Mutating a nanobody against the regulator RutR

The target is the HTH-type transcriptional regulator RutR from a BD1-7 clade bacterium: MVRTRKAPADRRAQILQATFDLVTQQGYQSVSMRDVAARCGISKAAIYVYFPTKEALYNTVIQNALALRLQLIEAALTPDLPVYEQLFNVLHAVFHLTAYKSESMTSLIELSHVYAEAELAAHKLAIVQILTDIIASGEQQGGIQLPAQLASASDAAHLLIDAATGVAGTLDMHTDAPVDQQLRQKLSQLTSTFLCGWQSGTGHHR

The starting binder is a 113-residue nanobody (VHH): QVQLQESGGGLVQAGGSLRLSCAASGNTSGITYMGWYRQAPGKEREFVAAIFLTGVTKYADSVKGRFTISRDNAKNTVYLQMNSLKPEDTAVYYCASGWRIYWGQGTQVTVSS

Computed backbone of the complex, before any changes:
Amino acid sequence: MVRTRKAPADRRAQILQATFDLVTQQGYQSVSMRDVAARCGISKAAIYVYFPTKEALYNTVIQNALALRLQLIEAALTPDLPVYEQLFNVLHAVFHLTAYKSESMTSLIELSHVYAEAELAAHKLAIVQILTDIIASGEQQGGIQLPAQLASASDAAHLLIDAATGVAGTLDMHTDAPVDQQLRQKLSQLTSTFLCGWQSGTGHHR
Amino acid sequence: QVQLQESGGGLVQAGGSLRLSCAASGNTSGITYMGWYRQAPGKEREFVAAIFLTGVTKYADSVKGRFTISRDNAKNTVYLQMNSLKPEDTAVYYCASGWRIYWGQGTQVTVSS
Repeated sequence: MVRTRKAPADRRAQILQATFDLVTQQGYQSVSMRDVAARCGISKAAIYVYFPTKEALYNTVIQNALALRLQLIEAALTPDLPVYEQLFNVLHAVFHLTAYKSESMTSLIELSHVYAEAELAAHKLAIVQILTDIIASGEQQGGIQLPAQLASASDAAHLLIDAATGVAGTLDMHTDAPVDQQLRQKLSQLTSTFLCGWQSGTGHHR
Repeated sequence: QVQLQESGGGLVQAGGSLRLSCAASGNTSGITYMGWYRQAPGKEREFVAAIFLTGVTKYADSVKGRFTISRDNAKNTVYLQMNSLKPEDTAVYYCASGWRIYWGQGTQVTVSS
């Protein structure tokens, strides 16, 4: 019998992919290390050669998933467009990936809170930093003037993403209307409302 | 604060190649974006290429397939490889970071026919 052993990197990648698939298909709480081993056609002991603990395996799965999510958000960025359109595109990418593919993303978010909370927090901060830099660029170029109540572009970015989170939570998944169309309409309303105040300046409010 | 220093500009014949470099220094933690813009005489500054935190790249349509942006994280340096240069590529090329908050001084690229 000549069965070529997978190289360590190939086997490690196989275990990660099997775990990701099982978590997204059936939820992490119903996934055992035996299930992962069966999917890979190896022993449970062989998994522990690559991942000393279940925590290490799940943490790595989440790190890879969060990295991919950030790559997809970055792929939606539009550096050659006006600042307001860039903010809309970032927010749309963030909530489209969460809302539209919610079953798989819900499982990964739950797993993240248990096994990768620091990595999830860092991922959220990376998104806030993208928004912060876009807002600050608008200030520097003169297209955005933040009201005095907002101390910084970072504060404005946090406010904007918090408001967008609330708005995205109002999407109706049970109607025939496309969820993406609802999301675009709500985010357009939100960004127009917030950014209108940022263009008008804040001097007469003091 | 972030300081950006471009190098590698110059004169080149049409069809030739140049490689621009942009070294970032100062407080470079948290940089999510580095990019190249260019400005020809009498025109507005326009986007050329960008590289993001995860390594995602973006290109203006006019340079796709001819220009390649890359990064050396160990040196905090971004490169723009410019191949098959055309007279229309003649411009001052600027490195930018922080979504155009920080700018380099610019480097001249001149492509002769």

The site is mostly helical. One side comprises target L70, Q71, E74 and A75 and the loop from L77 to P82; the other runs from target A126 to Q141. The nanobody's CDR2 sits on the first, while CDR1 and CDR3 reach the second. Residues are numbered sequentially along each chain, not by an antibody scheme.

All structures and binding effects here are model predictions, not experimental findings. Each step mutates the parent sequence, meaning the best design so far, and is compared with it.

Step 1. With T54F in CDR2, the nanobody is expected to be a much weaker binder. Its T54 rests against target L70, Q71 and E74 and hydrogen bonds to E74 through both backbone and side chain. The mutant cannot be placed reliably on the target, probably because phenylalanine lacks the hydroxyl and needs more room. The parent sequence stays.

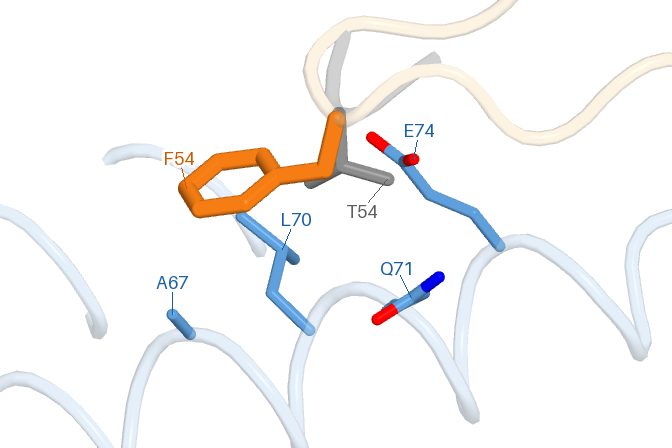
T54F near target L70, Q71 and E74, with the old side chain in gray, the new one in orange and target residues in blue. These views use one predicted model apiece and draw its polar contacts as dashes; a bond that most other predictions lack is treated as absent in the text.

Step 2. Y33R, L53I, G55S and W99F together give a far poorer predicted binder, and are dropped. In the parent sequence, Y33 has no steady contact, L53 and G55 lie by target E74, and W99 spans the site from target L77 and P79 to D133, I134 and S137. The mutant has no dependable binding mode, and no single mutation can be blamed.

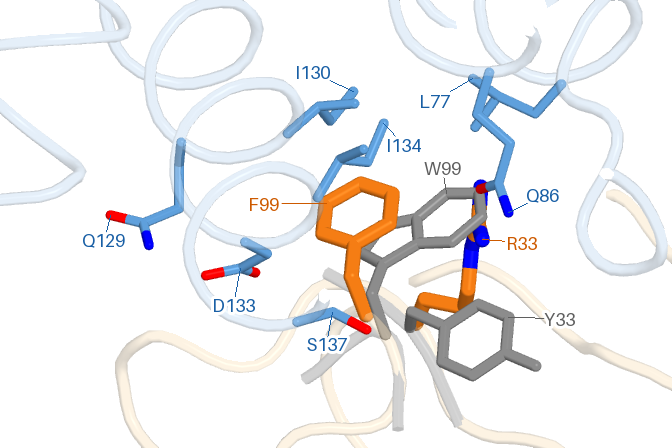
W99F and Y33R laid onto the parent's pose, with target L77, Q86, D133 and I134.

Step 3. Combining F52V, T54S, G98E and W99Y makes the nanobody much less likely to bind, by the model. Its position on the target becomes uncertain. Smaller side chains at binder 52 and 54 may cover the area around target E74 less well, and glutamate at 98 could repel target D133. These possibilities cannot be separated, and the parent sequence is unchanged.

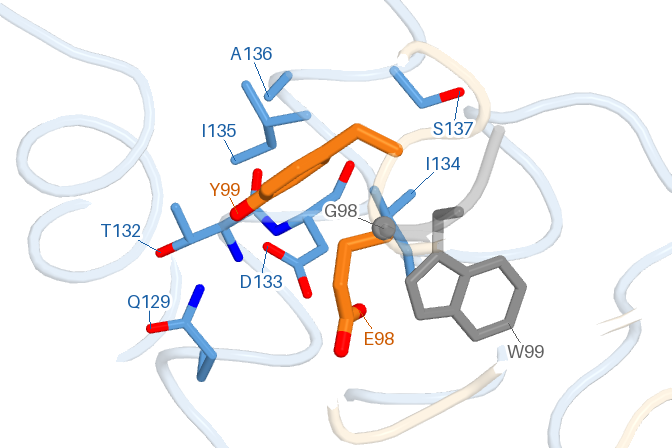
W99Y and G98E laid onto the parent's pose, with target D133, I134 and S137.

Step 4. S29E, L53R, W99F and I101T yield a better predicted binder. The binder's F99 keeps tryptophan's contacts with target L77, P79, D133 and I134 but gives up Q86 and S137, so a smaller ring seems enough for this largely nonpolar patch. T101 retains the backbone hydrogen bond to target Q140 and leans on that residue instead of A136 and S137. Position 29 still makes no steady contact, and R53 only grazes target E74, without leucine's backbone bond. The contacts do not explain the gain, and all four mutations enter the parent sequence with shared credit.

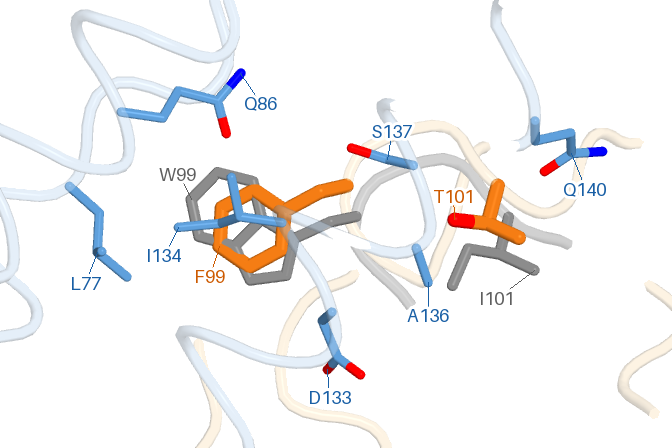
W99F and I101T with target L77, D133, I134, S137 and Q140.

Step 5. F52Q in CDR2 is expected to be a much weaker binder. The nanobody's F52 lies against target E74, L77 and P79, whereas the glutamine mutant finds no convincing fit. A flexible, polar amide is probably a poor substitute for a flat ring on leucine and proline. F52 stays.

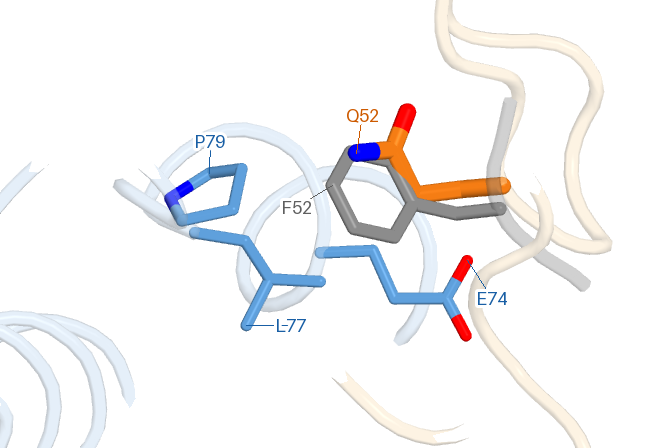
F52Q with target E74, L77 and P79.

Step 6. A nanobody carrying G30N, T54R, G55Y and R100K is far less likely to bind, by the model, and is set aside. Binder G30, G55 and R100 touch the target only lightly, but T54 is closely engaged with target E74. No reliable complex emerges. Arginine might seem a natural partner for that glutamate, yet, as in step 1, bulk at 54 is a plausible problem, though the other mutations may contribute.

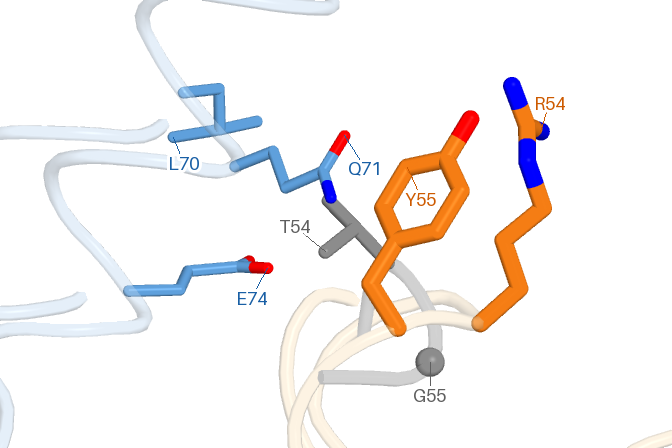
T54R and G55Y with target L70, Q71 and E74.

Step 7. K58I alone produces a much poorer predicted binder. The binder's K58 lies along target A75 and hydrogen bonds to the backbone of A75 and L77, where the helix gives way to a loop. Isoleucine has no amino group to offer those backbone oxygens, which may be why the model cannot settle on a complex. The lysine is kept.

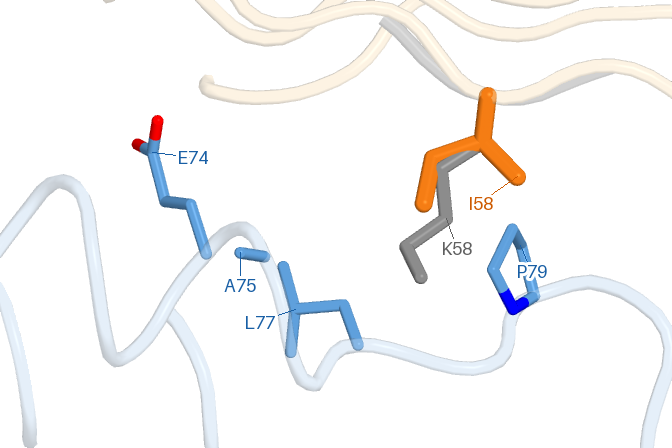
K58I laid onto the parent's pose, with target E74, A75, L77 and P79.

Step 8. With V56K, K58Y, F99Q and T101Y, the design is expected to be a much weaker binder. All four replace contacting residues: V56 on target Q71, E74 and A75, K58 at the helix end, F99 on the nonpolar patch and T101 on target Q140. The mutant's placement is unresolved. Losing the lysine might suffice, given step 7, so little is learned about the others. None is retained.

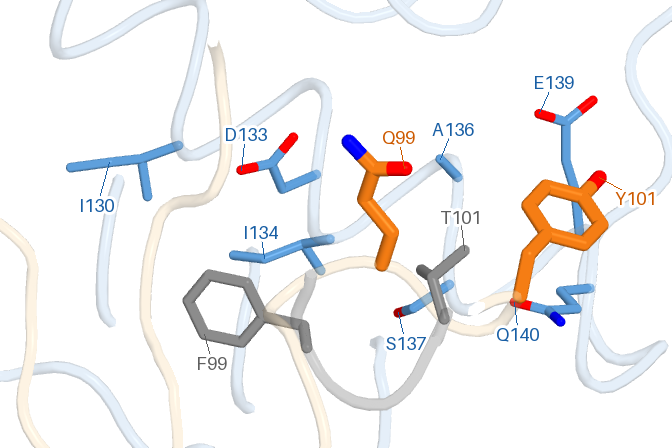
F99Q and T101Y laid onto the parent's pose, with target D133, I134, S137 and Q140.

Step 9. Y33W in CDR1 leaves the nanobody much less likely to bind, by the model. In the current parent sequence Y33 rests on target P79, and tryptophan does too, so the contacts do not account for the drop. The larger ring may crowd its neighbours. The mutation is discarded.

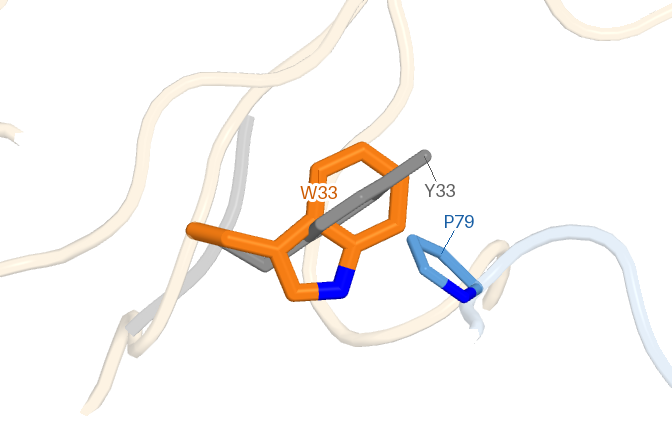
Y33W beside target P79.

Step 10. G30N by itself gives an about equally good predicted binder. The binder's glycine skims target Q129 and D133, and asparagine settles against Q129 with no evident benefit. This suggests that G30N was not the main trouble in step 6. The parent sequence stays.

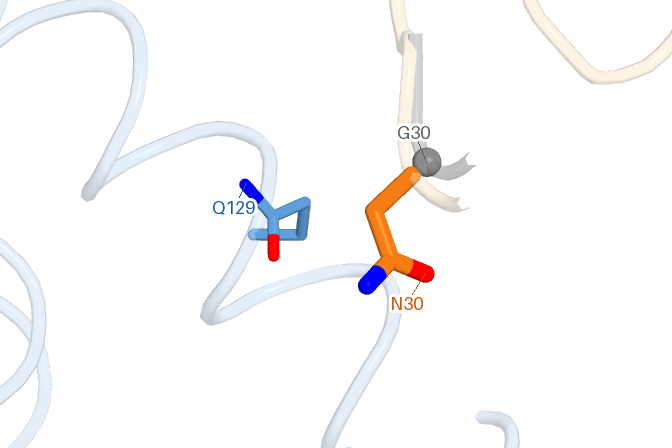
G30N beside target Q129.

Step 11. G30D, I31L, Y33D and G98N leave the nanobody about as likely to bind, by the model. Binder positions 30, 31 and 33 now lack steady contacts, so the ring on target P79 is gone. Meanwhile N98 presses on target D133, which glycine only brushed, and F99 picks up target I130. Gains and losses may cancel, and the set is not adopted.

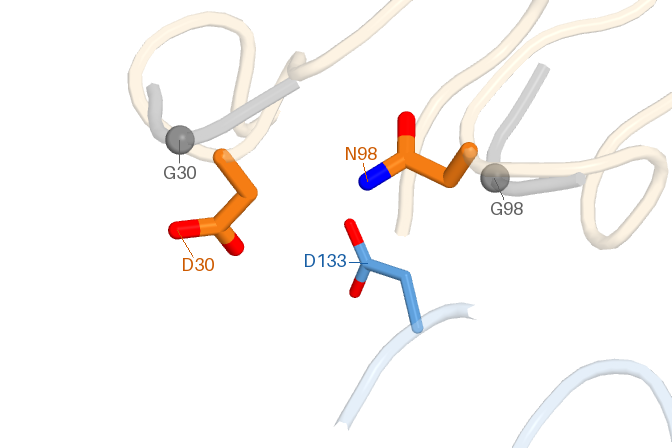
G98N and G30D with target D133.

Step 12. The pair G30N and G98H is expected to be a stronger binder. The nanobody's H98 sits against target D133, while N30 only grazes Q129. Elsewhere, binder R100 gains a backbone hydrogen bond to target S137 and F99 loses target L77. Since G30N alone made little difference on the same parent sequence, histidine is the likelier source, perhaps by filling empty space with a polar ring suited to an aspartate. Both mutations are carried forward.

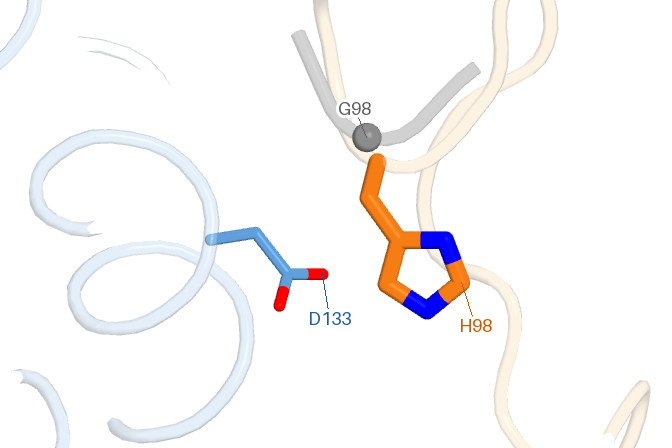
G98H beside target D133.

Step 13. Y33S makes a better predicted binder. Serine gives up tyrosine's contact with target P79, but other binder residues engage: framework Y37 hydrogen bonds to the P79 backbone, T32 leans on target D133, and F99 regains target L77. R100 loses its bond to target S137. Removing bulk may let the surfaces seat more closely, consistent with tryptophan's cost in step 9 and the tolerance of aspartate in step 11. Y33S joins the parent sequence.

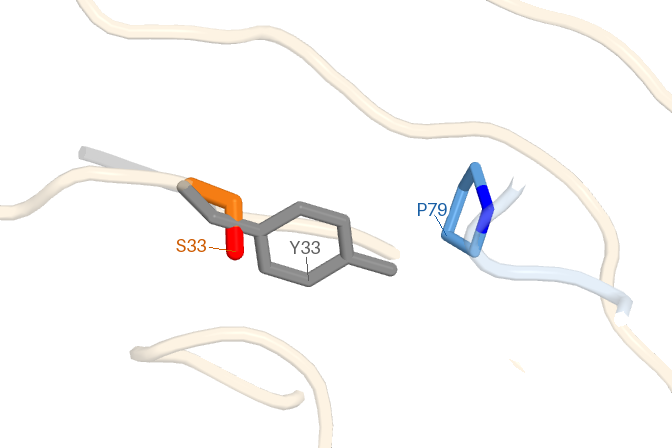
Y33S beside target P79.

Step 14. With F52Y and R100A, the nanobody is expected to be a binder of similar strength. Y52 keeps target E74 and L77 but not P79. Alanine loses arginine's hydrogen bond to the target L81 backbone and its contact with Q141. Instead, the backbones of binder A100 and F99 bond to target S137, and T101 bonds to the target D133 backbone. Binder Y37 loses its bond to target P79, and T32 and V56 shed some packing. The exchange appears even, so the parent sequence stands.

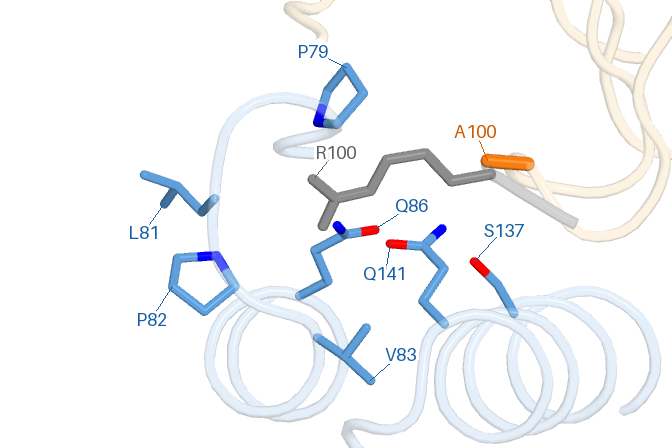
R100A with target L81, S137 and Q141.

Step 15. R53P, K58L, F99L and T101I result in a far poorer predicted binder, with no trustworthy placement. In the parent sequence, R53 now hydrogen bonds to target Q129 and, through its backbone, to E74; proline has no donor for either. The set also removes K58's amino group, F99's ring and the T101 hydroxyl by the target S137 backbone. Any of these could matter, and all four mutations are dropped.

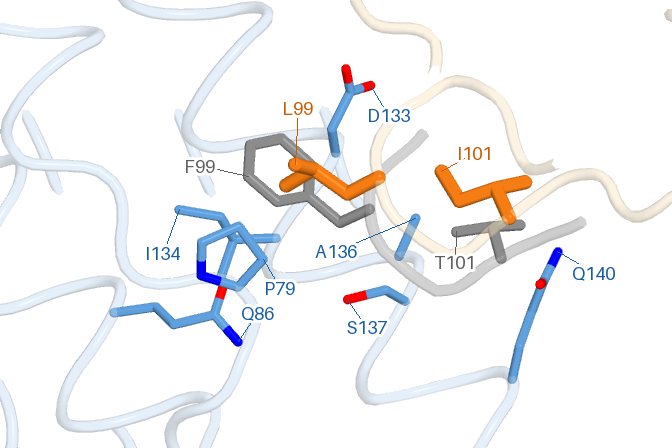
F99L and T101I laid out with target D133, I134, S137 and Q140.

Step 16. H98Y with T101V is less likely to bind, by the model. The binder's Y98 leaves target D133 for L77, T78 and P79, bonding to the L77 backbone. V101 trades threonine's bond to target S137 for a backbone bond to Q140 and packs on D133, A136 and S137. Binder E29, K58 and F99 add contacts, but Y37 and F47 lose target P79, and T32 loses its packing on D133. Tyrosine may displace better-placed partners of the loop, although its effect is not isolated. The parent sequence stays.

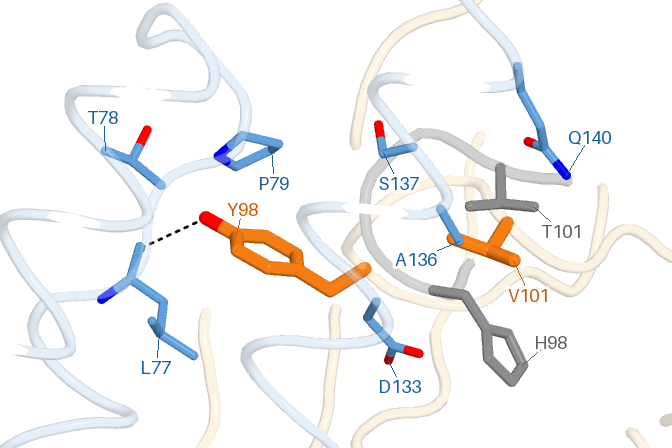
T101V and H98Y with target L77, P79, D133, S137 and Q140.

The best design is that of step 13, carrying S29E, G30N, Y33S, L53R, G98H, W99F and I101T. It is a far better predicted binder than the start, with a confidently modelled interface.

Its sequence is: QVQLQESGGGLVQAGGSLRLSCAASGNTENITSMGWYRQAPGKEREFVAAIFRTGVTKYADSVKGRFTISRDNAKNTVYLQMNSLKPEDTAVYYCASHFRTYWGQGTQVTVSS

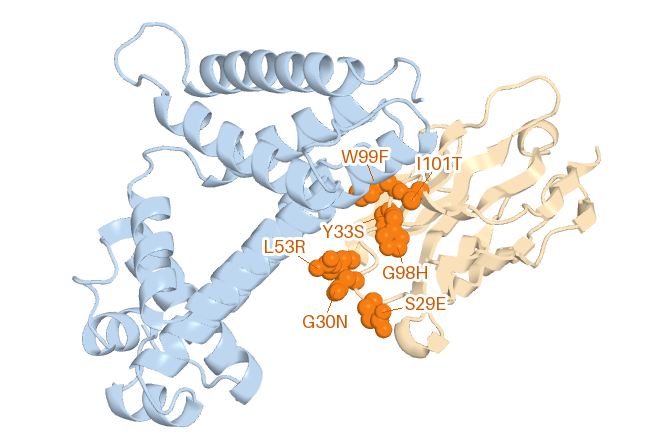
The whole final complex, with the target in pale blue, the binder in pale orange and side chains that differ from the start as orange spheres.

Around target E74 and the following loop, the predictions favor an aromatic ring at binder 52, a compact hydroxyl-bearing threonine at 54, and a lysine at 58 that reaches the backbone of target A75 and L77. Binder V56 adds packing, and framework Y37 and F47 hold target P79. A small residue at binder 33 is preferred, apparently leaving room for that approach.

On the other side, they favor phenylalanine at binder 99 bridging target L77 and I134, and histidine at 98 beside T32 on target D133. Binder R53 and T101 supply polar contacts to target Q129 and S137, though neither is tested alone, while positions 30 and 100 look more forgiving. The changes to avoid, by the model, are large rings at binder 33 or 54, a polar amide in place of F52, and a nonpolar replacement for K58.